# Fitting a minibinder to PTS sugar transporter subunit IIA

The binder covers a patch of helices and loops on PTS sugar transporter subunit IIA from Lactobacillus crispatus, where nonpolar side chains lie among polar and charged ones.

Target sequence: MFDGKLIYLLKDKLTKEKVLDLMIDDLEKYHYVESDFRDNVYKREDLYSTAIGGGIAIPHPIKYAATQSKVSFARLNEPIKWDDKNMIKYVFLISVNKKDYPNIQELFTFLVDLQQNQQFRNLIDKCKTINETKDVLRTIIQSVGYEK

Starting design, a helical minibinder of 73 residues: MSEMEKKAYKFALEAGKELIKRVLNIEDPEEVGEVLEEASEKIMKEAEKEFGGDEEIYDFIENQVKAYANILQ

Modelled complex:
Amino acid sequence: MFDGKLIYLLKDKLTKEKVLDLMIDDLEKYHYVESDFRDNVYKREDLYSTAIGGGIAIPHPIKYAATQSKVSFARLNEPIKWDDKNMIKYVFLISVNKKDYPNIQELFTFLVDLQQNQQFRNLIDKCKTINETKDVLRTIIQSVGYEK
Amino acid sequence: MSEMEKKAYKFALEAGKELIKRVLNIEDPEEVGEVLEEASEKIMKEAEKEFGGDEEIYDFIENQVKAYANILQ
Repeated sequence: MFDGKLIYLLKDKLTKEKVLDLMIDDLEKYHYVESDFRDNVYKREDLYSTAIGGGIAIPHPIKYAATQSKVSFARLNEPIKWDDKNMIKYVFLISVNKKDYPNIQELFTFLVDLQQNQQFRNLIDKCKTINETKDVLRTIIQSVGYEK
Repeated sequence: MSEMEKKAYKFALEAGKELIKRVLNIEDPEEVGEVLEEASEKIMKEAEKEFGGDEEIYDFIENQVKAYANILQ
């Protein structure tokens, strides 16, 4: 699910739009999404914000259609304004096919739990490389799914 | 973790499964939003009956349900 080439440890101050465009550009480059994906992500964001608390945003298209289900992750060095109320440090761009929902519920559970679990956010903050970040994310998600 | 907290976590997981099931085969985004709103309201009525005496646990469940609905819409 998490692919190292879709993980970003961003040090520069970027706007919401620049972060989204950077992440979407790579999804299009790798042919993981259709040509209407960018518009559908912005349409969904305009409907109401995908900030869910805990410094976390979960941008996704208003209509889920992906050639391969991927989740892109960006950690920002400093929080940025996402909407009128929310500053965001962690961005999970969701480009999944609806058929995968039953198989990725552990990911969704992780995303909704992350807003209330400072220990998970602390582990993510300590990551210094893309490979380390990928391994930490996969480990945390697996630990949520292990507890039935 | 307390027994009540374990029950709340399990309730939230099952709520997420129900929300996924309800929208899995719906293509129209407007219909997805309507189904999620209706299903979330029903889920939260059930949560109030079981957990309404504990504001912290009820708020936890509500946040989980809202976040699931946000992801799925």

Every structure here is a computed model, and every outcome is predicted from those models rather than measured. Each variant edits the binder's current lead and is compared with it.

## The binder's tail and helical faces

What do Y9K, E27D and Q73L do to the starting design? Predicted affinity rises, and this variant becomes the current lead. Binder D27 forms a salt bridge with target K98, where glutamate had no stable partner. L73 trades glutamine's hydrogen bond and packing with target Y48 for contact with target R44, while K9 has no lasting contact. The salt bridge or the new packing could explain the gain.

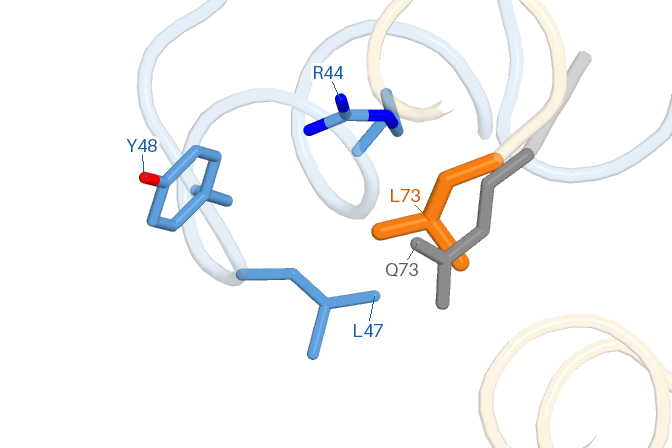
Q73L beside target R44, L47 and Y48, with the old side chain gray, the new one orange and target residues blue. In every panel, a dashed line is a polar contact in that particular model; the text goes by what most predictions agree on, which may be fewer bonds.

How about A67N, I71F and L73Q? The variant ranks far worse, and the model cannot place it reliably. In the current lead, binder A67 rests against target V112, and binder I71 sits among target I58, F108 and L111. A polar amide or a bulky ring may fit these nonpolar surroundings poorly.

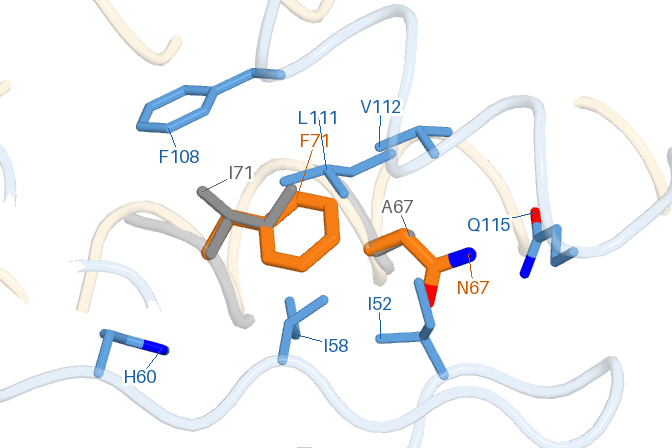
I71F and A67N laid onto the earlier design's pose, near target I58, F108, L111 and V112.

What follows from introducing rings with A12Y, L24F and Q64H? The set is expected to enhance affinity and is carried forward. Binder Y12 touches and hydrogen-bonds to target D113, which alanine did not engage. H64 gives up glutamine's bond to that aspartate but keeps target V112 and adds Q116. F24 stays against target Y101, without the former backbone bond to K98. Broader coverage of the target's helices may be the benefit.

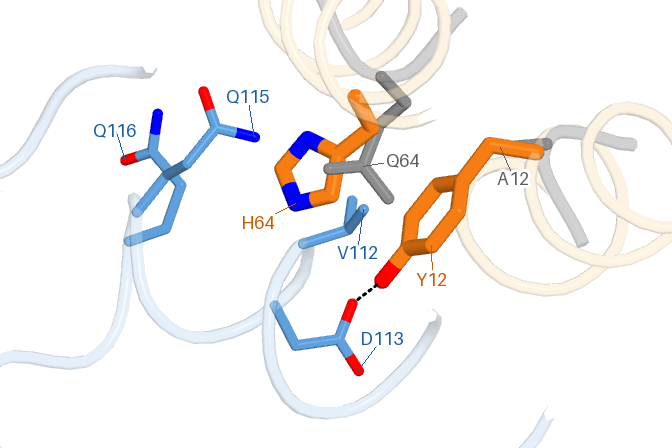
Q64H and A12Y with target V112, D113, Q115 and Q116.

## The binder's first helix

Do L13R, V23R and E55P help or hurt? Together they are expected to help, and all join the current lead. Binder R13 keeps leucine's contact with target T109 and adds salt bridges to D113 and E147. The pose shifts, and binder K9 also pairs with target E147, although binder Y12 lets go of D113. R23 lies against target Y64, where valine only grazed K98, and position 55 remains without a stable contact. Matching positive charges to an acidic patch plausibly drives the gain.

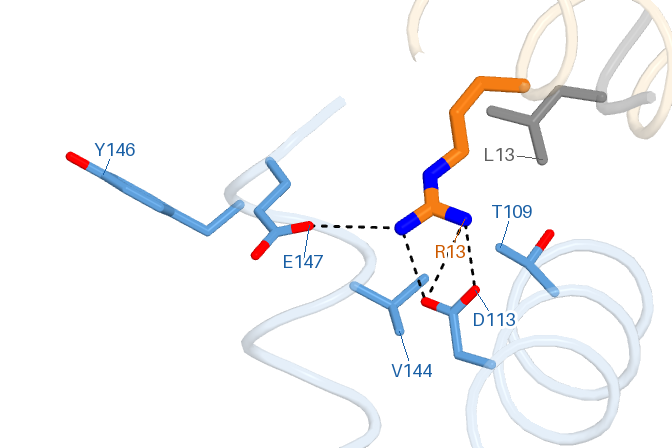
L13R near target T109, D113 and E147.

What does I20T do alone? It is computed to be favorable and is kept. Like isoleucine, threonine nestles against target Y101, Q105 and F108, but it also hydrogen-bonds to Q105. Its branched shape and hydroxyl seem to suit this partly polar spot. Binder Y12 also regains its bond to target D113.

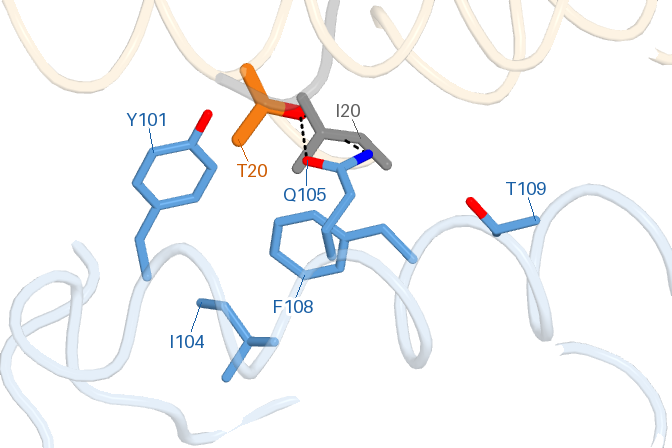
I20T among target Y101, Q105 and F108.

## The target's loops and neighboring helices

Where do R13K, D27Y and N70E take the design? Predicted affinity falls sharply, and no dependable pose emerges. In the current lead, binder N70, near the end of the third helix, hydrogen-bonds with target R44, S49 and H60. The longer glutamate cannot donate a side-chain hydrogen bond and may disrupt this network. Changing binder R13 also puts its salt bridges at risk, whereas D27 by now has no stable contact to lose.

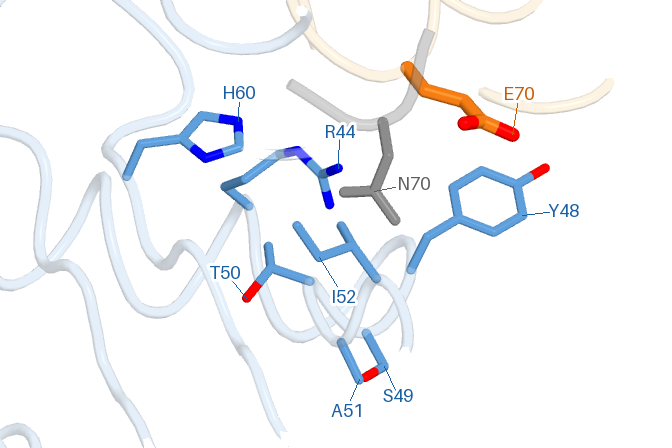
N70E with target R44, S49, I52 and H60.

What happens with Y12H, G16Q and R23W along the first helix? The variant ranks far worse. Q16 gains a hydrogen bond to target T109, and W23 exchanges a bond to the backbone of target I62 for contacts with target Y64 and K98. However, H12 loses target D113, and binder T20 loses its Q105 bond and F108 packing. The added bulk may displace the helix.

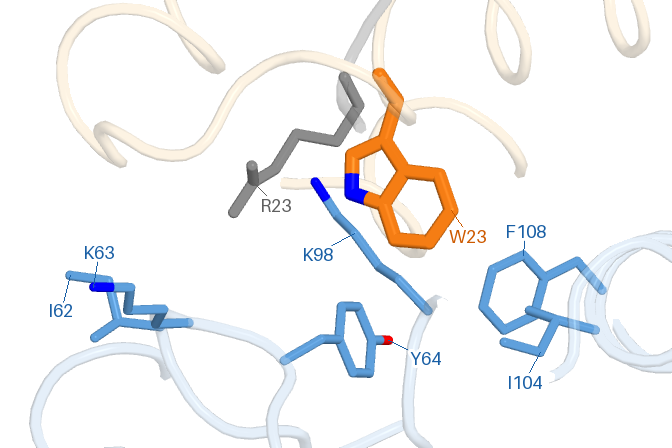
R23W near target I62, Y64 and K98.

And G16T by itself? It is expected to reduce affinity. Glycine only brushes target Q105, while threonine hydrogen-bonds to it. Yet binder T20 loses its hold on that same glutamine, and binder R13 loses its bridge to target E147. A side chain at position 16 appears to win its bond at its neighbors' expense.

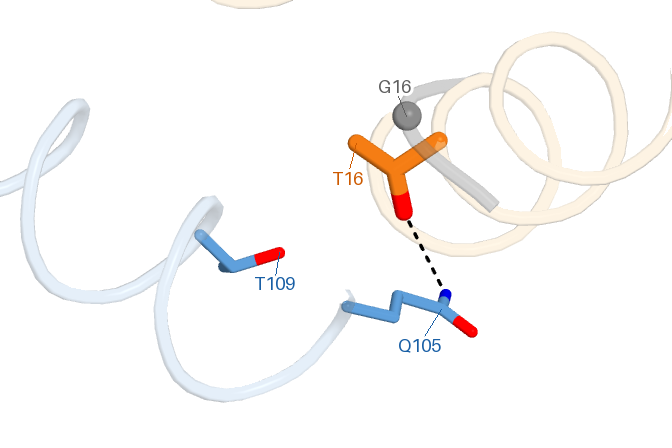
G16T beside target Q105 and T109.

How do K21H, F24Y and L73I fare? They are computed to be strongly unfavorable. Binder F24 lies among target Y64, K98, Y101, I104 and F108, whereas tyrosine meets only Y101 and P102, perhaps because its hydroxyl resists burial. I73 moves to target Y48, giving up leucine's packing with R44 and L47 and its backbone bonds to R44 and H60. Position 21 loses just a faint contact with target Y101.

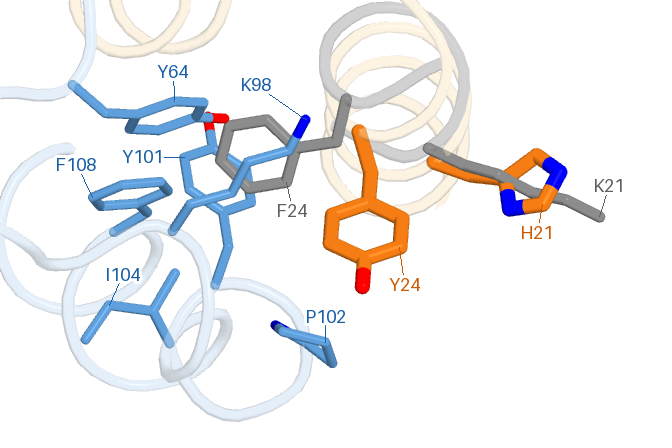
F24Y and K21H with target Y64, Y101, P102 and F108.

What of H64R, N70S and L73Q, toward the binder's C-terminus? Predicted affinity drops steeply. R64 adds a hydrogen bond to target Q116, but S70 keeps none of asparagine's network, possibly because it is too short. Q73 retains its backbone bonds while losing the packing with target R44 and L47. The gain on the target's helix apparently cannot offset losses around its loops.

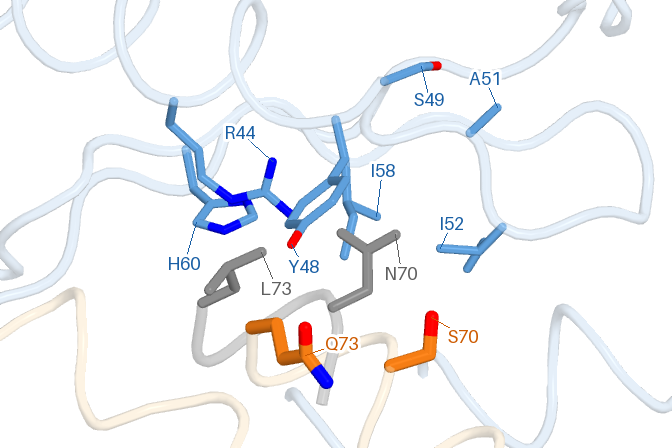
N70S and L73Q near target R44, Y48, S49 and H60.

## The nonpolar center and its rim

What comes of F24D, I26W and I71M? This variant ranks far worse. D24 loses all of the ring's contacts, and W26 finds no partner where isoleucine skimmed target K98. M71 keeps target I58, F108 and L111 and reaches I94, but drops the backbone bond to target H60. Replacing a well-packed ring with a charge is a likely cost, though methionine's share is unknown.

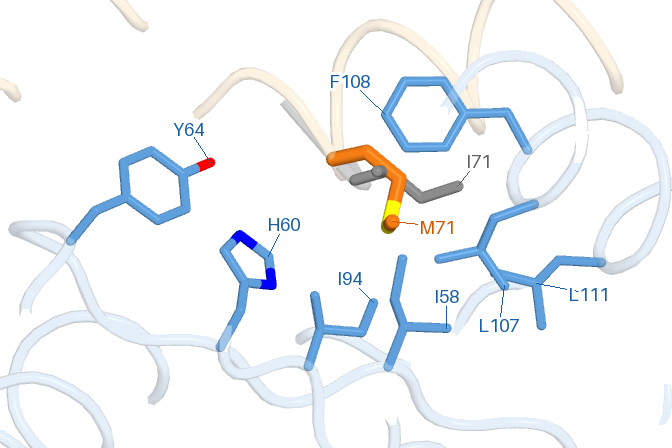
I71M among target I58, H60, I94, F108 and L111.

How does the current lead respond to R13K, K17L and I71H? The edits are expected to hurt greatly, and the binder's placement becomes uncertain. Histidine brings polar nitrogens to isoleucine's nonpolar site, a plausible mismatch. The other edits alter residues that engage target D113, E147 and Q105, and without a trustworthy pose the contacts cannot settle the cause.

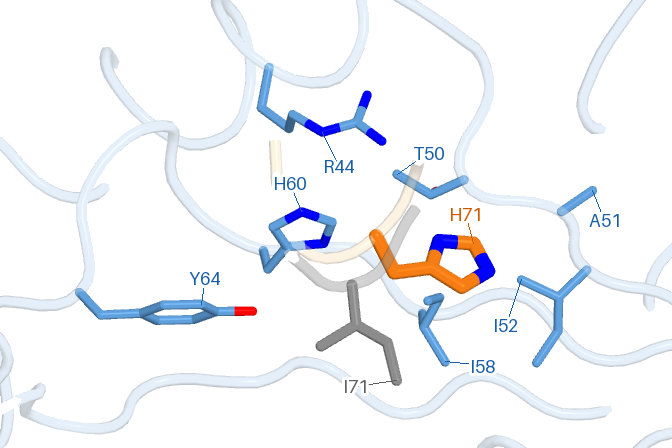
I71H laid onto the earlier design's pose, near target I52, I58, H60 and Y64.

What if R13K comes with F24D and L73Q? Predicted affinity falls. Lysine keeps the positive charge but loses arginine's salt bridges to target D113 and E147, suggesting that reach and shape matter too. D24 pairs with target K98 in place of broad aromatic packing, and Q73 makes only glancing contacts around target R44 and H60.

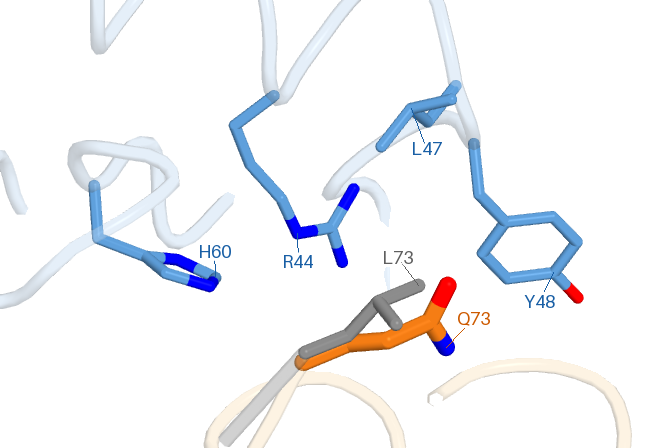
L73Q beside target R44, L47, Y48 and H60.

What is the effect of R13L, K17T and N70H? They are expected to reduce affinity substantially. L13 cannot form salt bridges, and T17 only grazes target Q105, against which lysine rested. H70 still touches target I52 but loses the hydrogen bonds to R44, S49 and H60. Weakening polar contacts on both binding helices probably accounts for the drop.

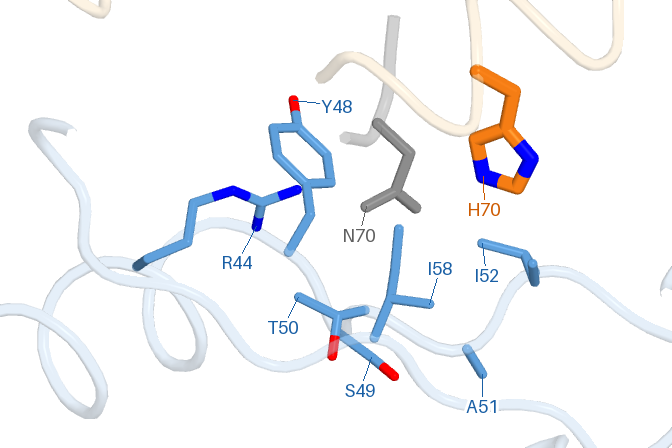
N70H with target R44, S49, I52 and I58.

## Around target R44

Which way do K17R, F60L and L72R move the prediction? The variant ranks worse. R17 and L60 preserve contact with target Q105 and Q116, respectively. R72 leaves leucine's place against target F108 and hydrogen-bonds to target Y48, bringing its charge close to target R44. Repulsion and lost nonpolar packing may outweigh the new bonding.

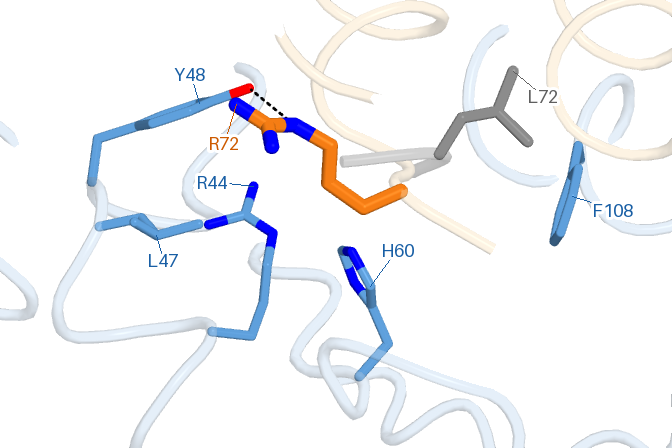
L72R near target R44, Y48, H60 and F108.

What about G16L, F24N and L73E? They are computed to be highly unfavorable, with no reliable binding pose. Glutamate might in principle pair with target R44, but it replaces a leucine that rests against R44 and L47. Bulk at binder position 16 and loss of the F24 ring may also contribute.

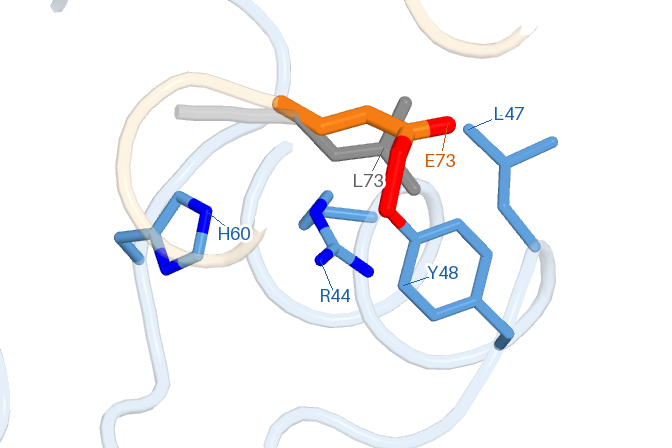
L73E beside target R44, L47, Y48 and H60.

## What this target wants

The best design is the variant that adds I20T to Y9K, E27D, Q73L, A12Y, L24F, Q64H, L13R, V23R and E55P. It ranks far better than the start, and its interface is predicted with confidence.

Final sequence: MSEMEKKAKKFYREAGKELTKRRFNIDDPEEVGEVLEEASEKIMKEAEKEFGGDPEIYDFIENHVKAYANILL

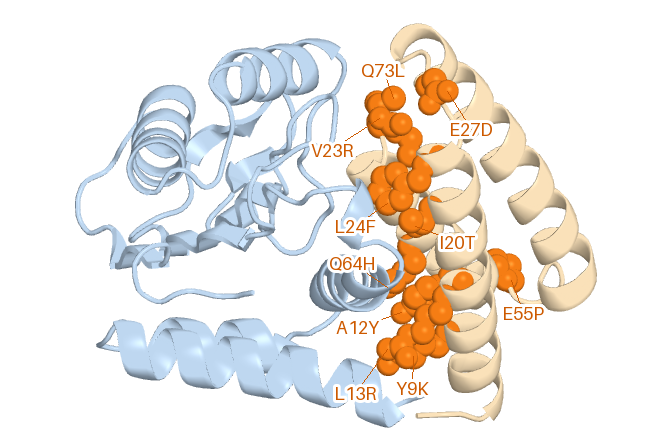
The final complex, with the target pale blue, the binder pale orange and side chains that differ from the start as orange spheres.

The predictions favor nonpolar packing around target F108, supplied by binder F24, Y68, I71 and L72, with binder A67 and H64 against target V112. At the target's loops they favor binder N70 for its hydrogen bonds, with L73 resting against nearby target R44 and L47. Along the first helix, they favor K9 and R13 facing the target's acidic patch, Y12 bonding to target D113, and threonine at position 20, the only gain traced to a single edit.

They argue against enlarging binder G16, making positions 24 or 71 to 73 more polar, replacing N70 or R13, and placing positive charge beside target R44. Most of these cautions are inferred from grouped edits. Overall, the predictions favor new hydrogen bonds and salt bridges that leave the central packing intact.